# Fitting a nanobody to a DUF739 family protein

How does a binder cover exposed hydrophobic side chains while satisfying the polar groups among them? That is the problem at this site on a DUF739 family protein from Eubacteriales, where helices and loops present phenylalanine, isoleucine and proline beside hydroxyls, carboxylates and open backbone.

Target sequence: MSNEICFNYDKLKGKIKEKCDTHSNFAKQMGWSTTTMTAKINNSSDFSQSEIFKAVDILGLNTADISTYFFTPKV

Starting nanobody: EVQLVESGGGLVQAGGSLRLSCAASGFTSTILLTDWYRQAPGKQRVVVASINGSGDTNYSNSVKGRFTISRDNAKNTVYLQMNSLKPEDTAVYYCAAHTLDEALRRFSQYWGQGTQVTVSS

Folding the sequences together gives this model.
């Protein structure tokens, strides 16, 4: 259970729609269930280091984009 | 050596102001996110403000409108301007940084040693 920071994933969700069309398609490429996908996006579960880099590779992001997509603090 | 050093704490009367600094040194990694946490006696450490590499900020409801986080990239320093201080703001304030080493594809988290803020009524 993380009690620290929540993140705003709106830009990440937009990139997922652009590259994968649906959250379900992205989850399949990540090897996740839809339950896992929902937990990540809703801050019920954190992205691990390997999950961030796998997502970067799937979505065609640069490492320079990681702060924006994965570390935007939530209002 | 990689260090985060907080400064600027002290004793202040209610309604007063303090500016905390979190100076980063020795980092070869990219700082993705810097946070201010506080821990009051007998309580859990909680986040009060955050700023990422793009300058996006967030605040806990308890400090929103009174505290401002900012960054000076030339000095590698993140600030917390604390206005309208209340006795319940009394705590040790810590900065924390989330970093990325791009070559190693490694994330790390670093903490400062903390600075005491005491707000008297």
């Amino acid at each position: 259970m993380s009690n620290e920071i929540c993140f705003n994933y709106d830009k990440l969700k937009g990139k997922i729609k652009e590259k994968c069309d649906t959250h379900s398609n992205f989850a399949k490429q990540m090897g996740w269930s839809t339950t896992t996908m929902t937990a990540k996006i809703n801050n019920s579960s954190d992205f691990s280091q390997s999950e961030i880099f796998k997502a970067v590779d799937i979505l065609g992001l640069n490492t320079a984009d990681i702060s924006t997509y994965f570390f935007t603090p939530k209002v | 050596e990689v260090q985060l050093v907080e400064s600027g704490g002290g004793l202040v009367q209610a309604g007063g102001s303090l500016r905390l600094s979190c100076a980063a040194s020795g980092f070869t990694s990219t700082i993705l996110l810097t946070d201010w946490y506080r821990q009051a006696p007998g309580k859990q450490r909680v986040v009060v403000a955050s700023i990422n590499g793009s300058g996006d900020t967030n605040y806990s409801n308890s400090v929103k409108g009174r505290f401002t986080i900012s960054r000076d990239n030339a000095k590698n320093t993140v600030y917390l301007q604390m206005n309208s201080l209340k006795p319940e703001d009394t705590a040790v304030y810590y900065c924390a940084a989330h970093t990325l080493d791009e070559a190693l594809r490694r994330f790390s988290q670093y903490w400062g040693q903390g600075t005491q803020v005491t707000v008297s009524s």

All structures and binding effects here come from computation, not measurement. Numbering runs sequentially along each chain and follows no antibody scheme. Each variant is compared with the current lead, initially the starting nanobody. Residues belong to the binder unless assigned to the target.

## p.Ser50Asn + p.Asn52Phe + p.Phe107Tyr

In CDR2, Ser50 touches target Pro73, and Asn52 hydrogen-bonds to the backbone of target Phe71. In CDR3, Phe107 lies against target Gln49, Ile52, Phe53, Ile66 and Phe71. How do these swaps change binding?

Result: They erode predicted binding. No reliable pose emerges. Phenylalanine cannot make Asn52's side-chain hydrogen bond, but any of the three swaps could be responsible.

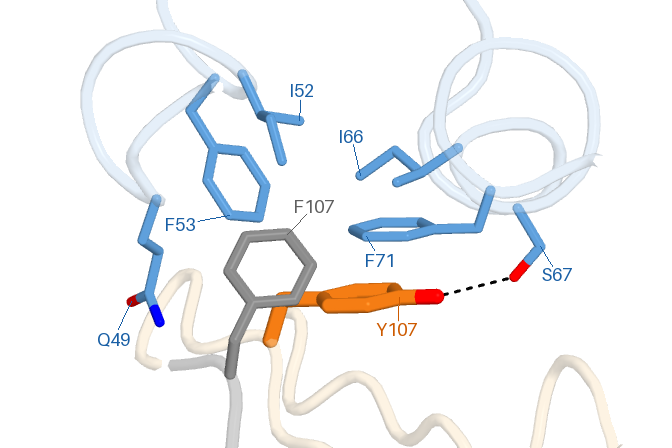
The p.Phe107Tyr swap, old side chain gray and new orange, with target Gln49, Ile52, Phe53, Ile66 and Phe71 in blue. Dashes in these pictures mark polar contacts in a single prediction; only those that persist from model to model count as bonds in the text.

## p.Asp56Ser

Asp56 in CDR2 rests against target Thr72. Is serine here a good idea or a bad one?

Result: Neither, really. Predicted binding holds steady, and the current lead stays. Ser56 only grazes target Thr72 and Pro73, while Ser54 loses its hydrogen bond to target Thr68, suggesting that these contacts contribute little.

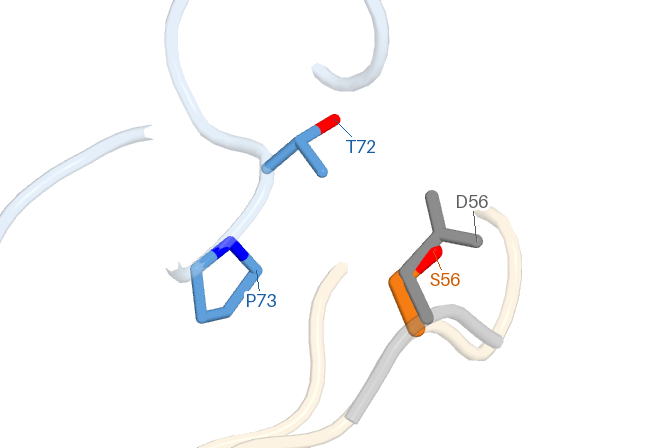
The p.Asp56Ser swap beside target Thr72 and Pro73.

## p.Phe107Asn

Phe107 covers the hydrophobic patch around target Phe53, and its backbone hydrogen-bonds to target Gln49. Could asparagine boost affinity?

Result: No, predicted binding falls sharply. The binder's placement is uncertain, but a polar amide probably pays to shed water beside this patch and gains little in return.

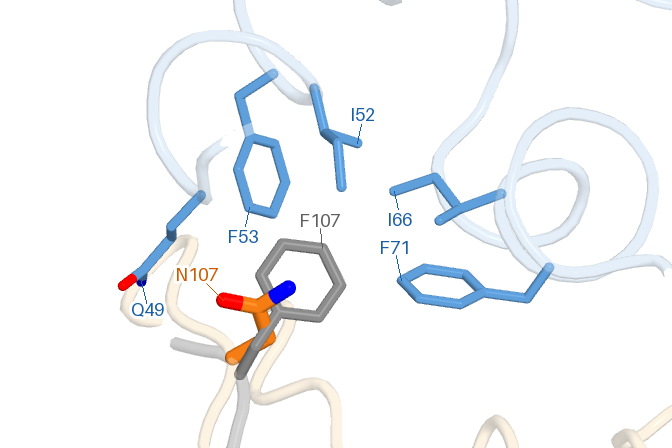
The p.Phe107Asn swap with target Gln49, Ile52, Phe53, Ile66 and Phe71.

## p.Leu100Ser + p.Phe107Lys

Leu100 and Phe107, both in CDR3, press against target Phe53. Do serine and lysine push affinity up or down?

Result: Far down, by prediction, with no dependable pose. Trimming one nonpolar side chain and giving the other a charge plausibly leaves the patch poorly matched.

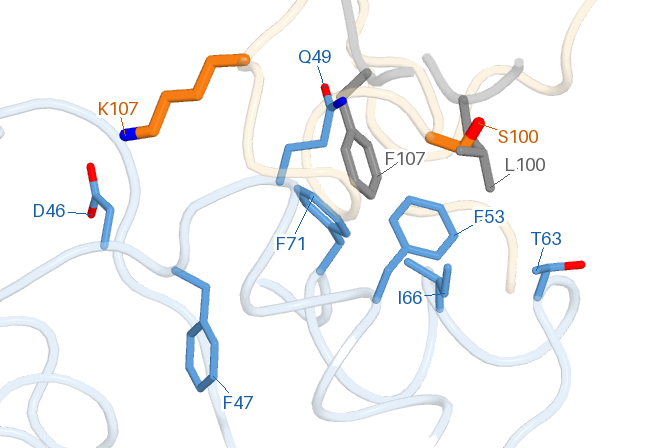
The p.Leu100Ser + p.Phe107Lys variant laid onto the earlier design's pose, near target Gln49, Phe53, Ile66 and Phe71.

## p.Asp35Leu + p.Asn52Leu + p.Phe107His

Asp35 in CDR1 touches target Ile5, Asn52 bonds to the target backbone, and Phe107 covers the hydrophobic patch. Do these swaps help or harm?

Result: They harm predicted binding badly. The complex has no clear arrangement. Losing the amide at 52 and adding polarity at 107 are both suspects, and the effect of Leu35 cannot be separated.

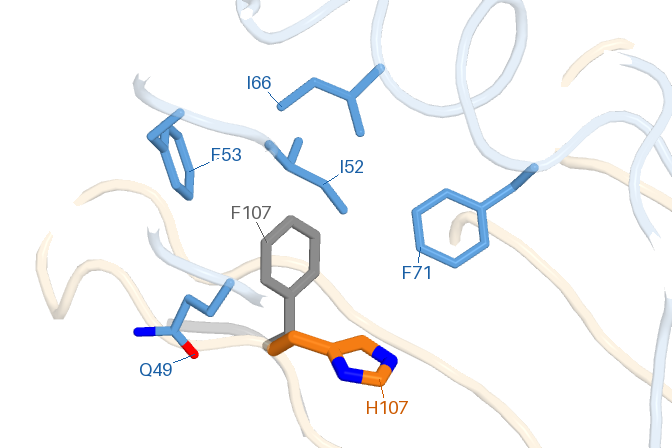
The p.Phe107His swap overlaid on the earlier design's pose, with target Gln49, Phe53, Ile66 and Phe71.

## p.Leu33Ala + p.Asp56Ser + p.His98Arg

Leu33 in CDR1 contacts target Phe7 and Pro73, and Asp56 meets target Thr72. His98 in CDR3 has no steady partner. What happens to binding?

Result: It weakens in the prediction, and the pose is unresolved. Since p.Asp56Ser alone is neutral, suspicion falls on the other two swaps, perhaps on alanine's smaller nonpolar surface.

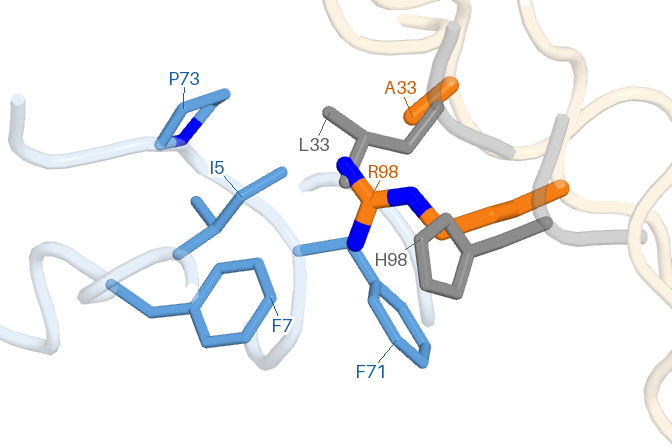
The p.Leu33Ala + p.His98Arg swaps with target Ile5, Phe7, Phe71 and Pro73.

## p.Gly53Glu + p.Arg105Lys + p.Arg106Tyr

The backbone of Gly53 in CDR2 bonds to target Ser67. In CDR3, Arg105 contacts target Gln49 and Phe53 and forms a salt bridge with target Asp57, while Arg106 brushes target Gln49. Good idea or bad?

Result: Bad; predicted binding drops steeply. Glutamate may crowd CDR2, or lysine may bridge less well, but there is no trustworthy pose to check.

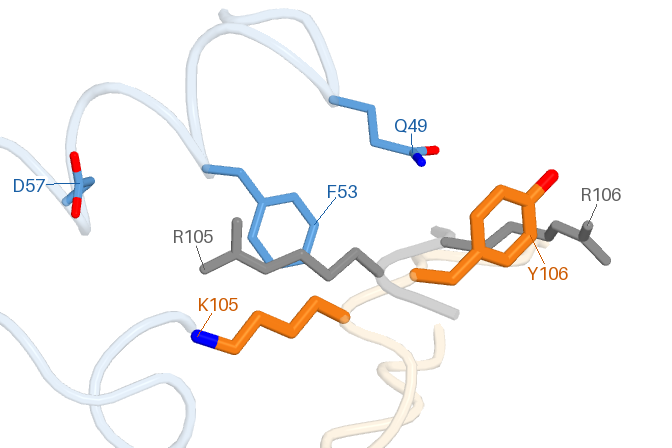
The p.Arg105Lys + p.Arg106Tyr swaps near target Gln49, Phe53 and Asp57.

## p.Phe107Val

Phe107 reaches across target Gln49, Ile52, Phe53, Ile66 and Phe71. Could a small, branched valine raise affinity?

Result: Yes, predicted binding improves, and this variant becomes the current lead. Val107 touches only target Gln49, keeping the backbone hydrogen bond. His98 now reaches target Phe71 and Leu100 reaches target Ile66, although Leu33 leaves target Pro73. Valine may give its neighbours room to settle while staying nonpolar, unlike the similarly sized asparagine. A residue with many contacts is not necessarily the best fit.

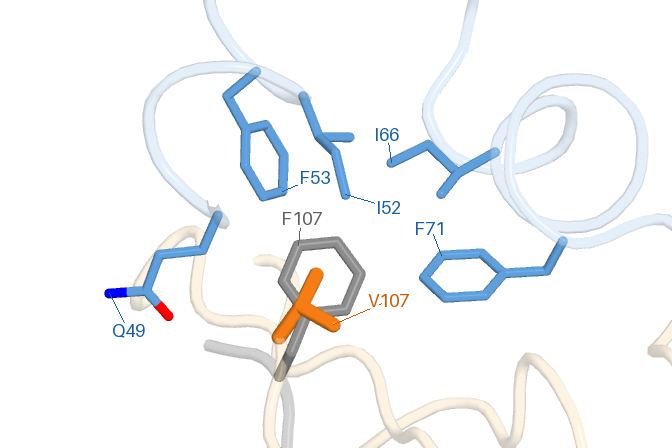
The p.Phe107Val swap with target Gln49, Ile52, Phe53, Ile66 and Phe71.

## p.Arg105Trp

Arg105 lies on target Phe53 and pairs with target Asp57. Which way does tryptophan move affinity?

Result: Down, in the prediction. Trp105 keeps target Phe53 and adds target Thr63, but the extra contact apparently fails to repay the lost salt bridge.

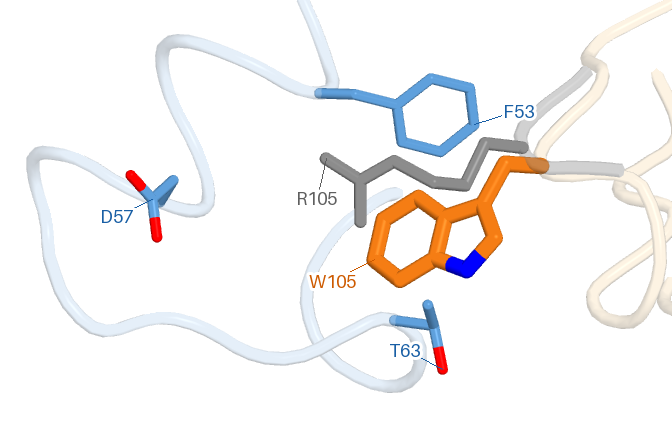
The p.Arg105Trp swap beside target Phe53, Asp57 and Thr63.

## p.Asp56Ser + p.Arg106Asp

Asp56 touches target Thr72, and Arg106 now leans on target Gln49. Does this pair of swaps help or harm?

Result: Neither, really; computed binding is level and the current lead stays. Asp106 hydrogen-bonds to target Gln49, while Ser56 makes only glancing contact. Framework Gln44 loses its bond to target Asn3, as does Ser54 to target Thr68. These changes may cancel, or each may matter little.

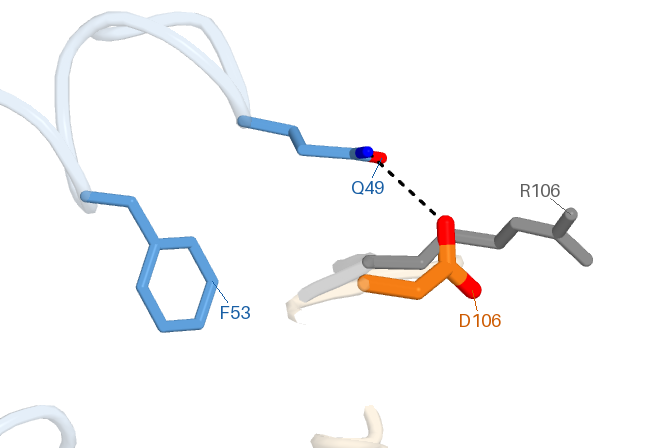
The p.Arg106Asp swap near target Gln49 and Phe53.

## p.Asn52Ser + p.Asp56Ser + p.Val107Phe

Asn52 hydrogen-bonds to target Thr72 and the backbone of target Phe71. Asp56 also meets target Thr72, and Val107 sits against target Gln49. How does binding respond?

Result: Predicted binding erodes severely, leaving no credible pose. Restoring Phe107 undoes a favorable swap, and serine may be too short to reproduce Asn52's bonds.

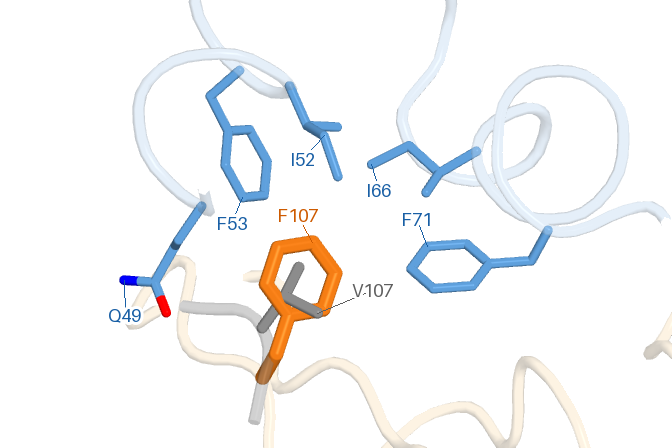
The p.Val107Phe swap with target Gln49, Ile52, Phe53, Ile66 and Phe71.

## p.Asn52Gly + p.Leu100Phe

Asn52 holds the target loop from Phe71 to Pro73, while Leu100 nestles against target Phe53 and Ile66. Are glycine and phenylalanine a good idea?

Result: No, expected binding drops a long way. Glycine removes the bonding amide and phenylalanine may overfill leucine's space, though without a settled pose both explanations are tentative.

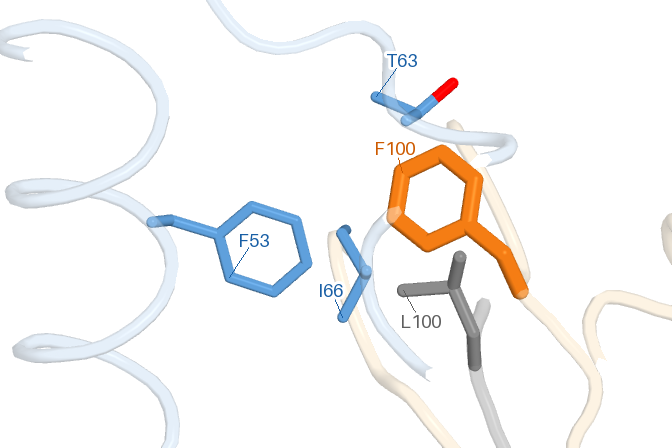
The p.Leu100Phe swap beside target Phe53, Thr63 and Ile66.

## p.Asn52Gly + p.Ser54Gly + p.Val107Phe

Asn52 bonds to target Phe71 and Thr72, Ser54 to target Thr68, and Val107's backbone to target Gln49. Could these swaps strengthen binding?

Result: No, they reduce predicted binding. Gly52 scarcely reaches the target, and Gly54 has no stable contact. Phe107 regains its broad footprint, but Leu32 in CDR1 loses target Ile66 and its backbone bond to target Ser67. A looser CDR2 and the returning ring may share the blame.

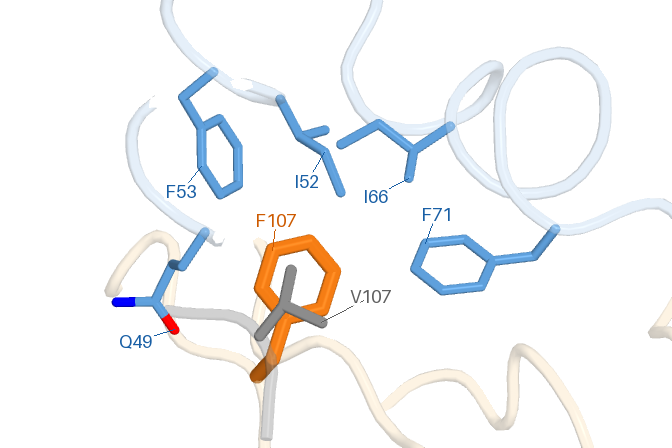
The p.Val107Phe swap among target Gln49, Ile52, Phe53, Ile66 and Phe71.

## p.His98Arg + p.Arg106Lys

His98 contacts target Phe71, and Arg106 contacts target Gln49. Would you expect affinity to go up or down?

Result: Up, by prediction, and both swaps enter the current lead. Arg98 spans target Phe7 and Phe71, while Lys106 only skims target Gln49 and Phe53. Arginine's long chain and flat, charged tip suit aromatic rings, which may explain the gain, although no variant tests it alone.

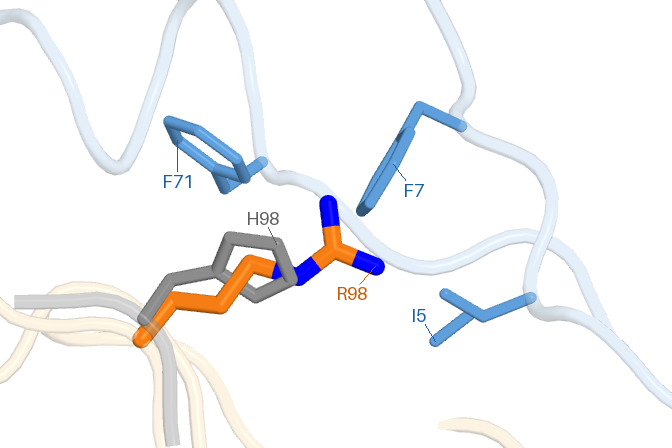
The p.His98Arg swap near target Ile5, Phe7 and Phe71.

## p.Leu33Ile + p.Asn58Tyr + p.Lys106Arg

Leu33 touches target Phe7 and Phe71. Asn58 in CDR2 lies along target Pro73 to Val75, bonding to the backbone there, and Lys106 hardly meets the target. Do these swaps help or harm?

Result: They help predicted binding, and all three are carried forward. Ile33 keeps only target Phe71, Tyr58 lies against target Ile5 and Pro73, and Arg106 remains peripheral. In the framework, Tyr37 gains a hydrogen bond to target Glu4, and Val47 pairs backbone to backbone with target Asn3. Closer engagement of the target's N-terminal segment plausibly explains the joint benefit.

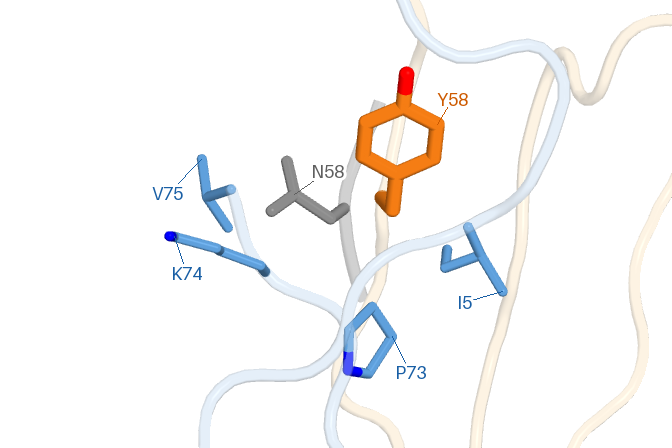
The p.Asn58Tyr swap with target Ile5, Pro73, Lys74 and Val75.

## p.Ser50Thr + p.Asn52Asp + p.Ser54Ala

Ser50 lightly touches target Ile5 and Pro73. Asn52 bonds to target Phe71 and Thr72, and Ser54 to target Thr68. What do these swaps do to binding?

Result: They greatly weaken predicted binding. The pose shifts: Thr50 meets target Pro73, Asp52 merely grazes target Ser67 and Thr68, and Ala54 has no steady partner. Leu32 also loses target Ser67 and Phe71. Aspartate resembles asparagine in shape, but its carboxylate cannot donate a hydrogen bond to a backbone carbonyl, which probably contributes.

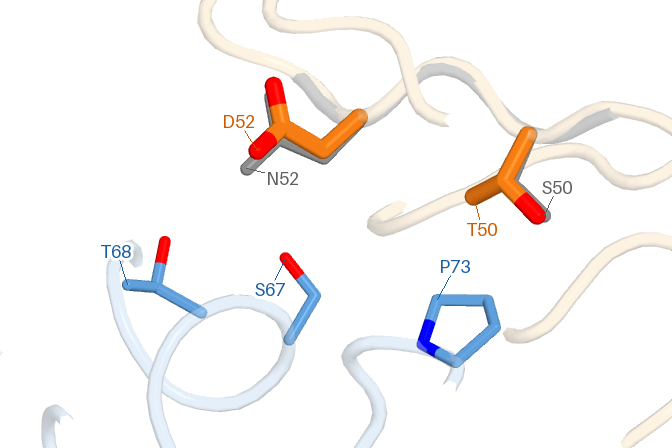
The p.Ser50Thr + p.Asn52Asp swaps, with the old binder laid onto the new pose, near target Ser67, Thr68 and Pro73.

## p.Gly53Ala

Gly53 hydrogen-bonds through its backbone to target Ser67. Is adding a methyl group a good idea or a bad one?

Result: Neither; predicted binding holds steady, and the swap is not kept. Ala53 preserves the backbone bond, though Asn52 sits less closely against target Phe71. There seems to be room for a methyl but no reward for it.

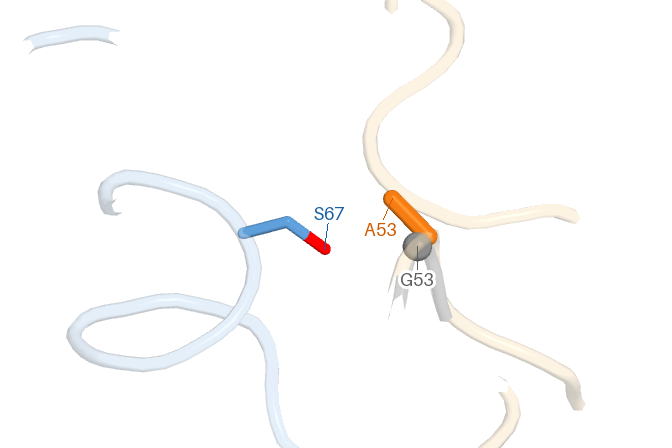
The p.Gly53Ala swap beside target Ser67.

## The best design: p.Leu33Ile + p.Asn58Tyr + p.His98Arg + p.Phe107Val

With these four net swaps, the current lead is predicted to bind far better than the starting nanobody, and its interface is modelled with confidence.

Its sequence: EVQLVESGGGLVQAGGSLRLSCAASGFTSTILITDWYRQAPGKQRVVVASINGSGDTYYSNSVKGRFTISRDNAKNTVYLQMNSLKPEDTAVYYCAARTLDEALRRVSQYWGQGTQVTVSS

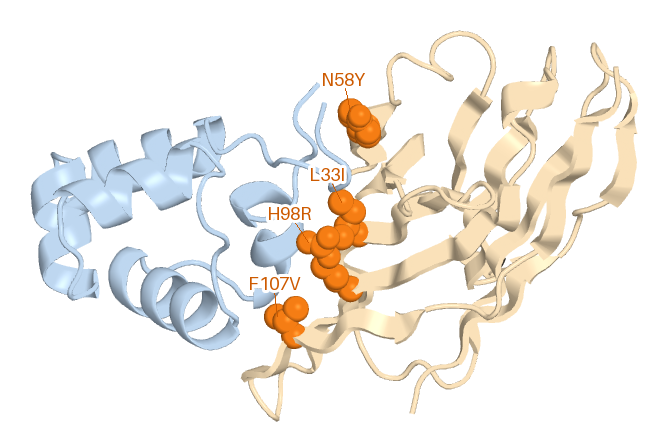
The whole final complex, target pale blue and binder pale orange, with side chains that differ from the start as orange spheres.

## What does this target want from a binder?

Around target Phe53 and Ile66, the predictions favor moderately sized nonpolar side chains, with leucine at 100 and valine at 107. Single swaps at 107 rank valine above phenylalanine and asparagine far below, which argues against both bulk and polarity there. At 105 they favor arginine over tryptophan, probably because it both covers target Phe53 and pairs with target Asp57.

Around target Phe71, the favored design uses nonpolar Leu32 and Ile33, the long Arg98, and the hydrogen-bonding amide of Asn52. Every variant replacing Asn52 fares worse, though always alongside other swaps. An aromatic Tyr58 against target Ile5 and Pro73, with framework bonds to target Asn3 and Glu4, is likewise favored as part of a combination.

Positions 56 and 106 appear tolerant, and 53 accepts glycine or alanine. The predictions favor exploring there, while avoiding a polar side chain at 107, loss of the salt bridge at 105, or removal of the amide at 52.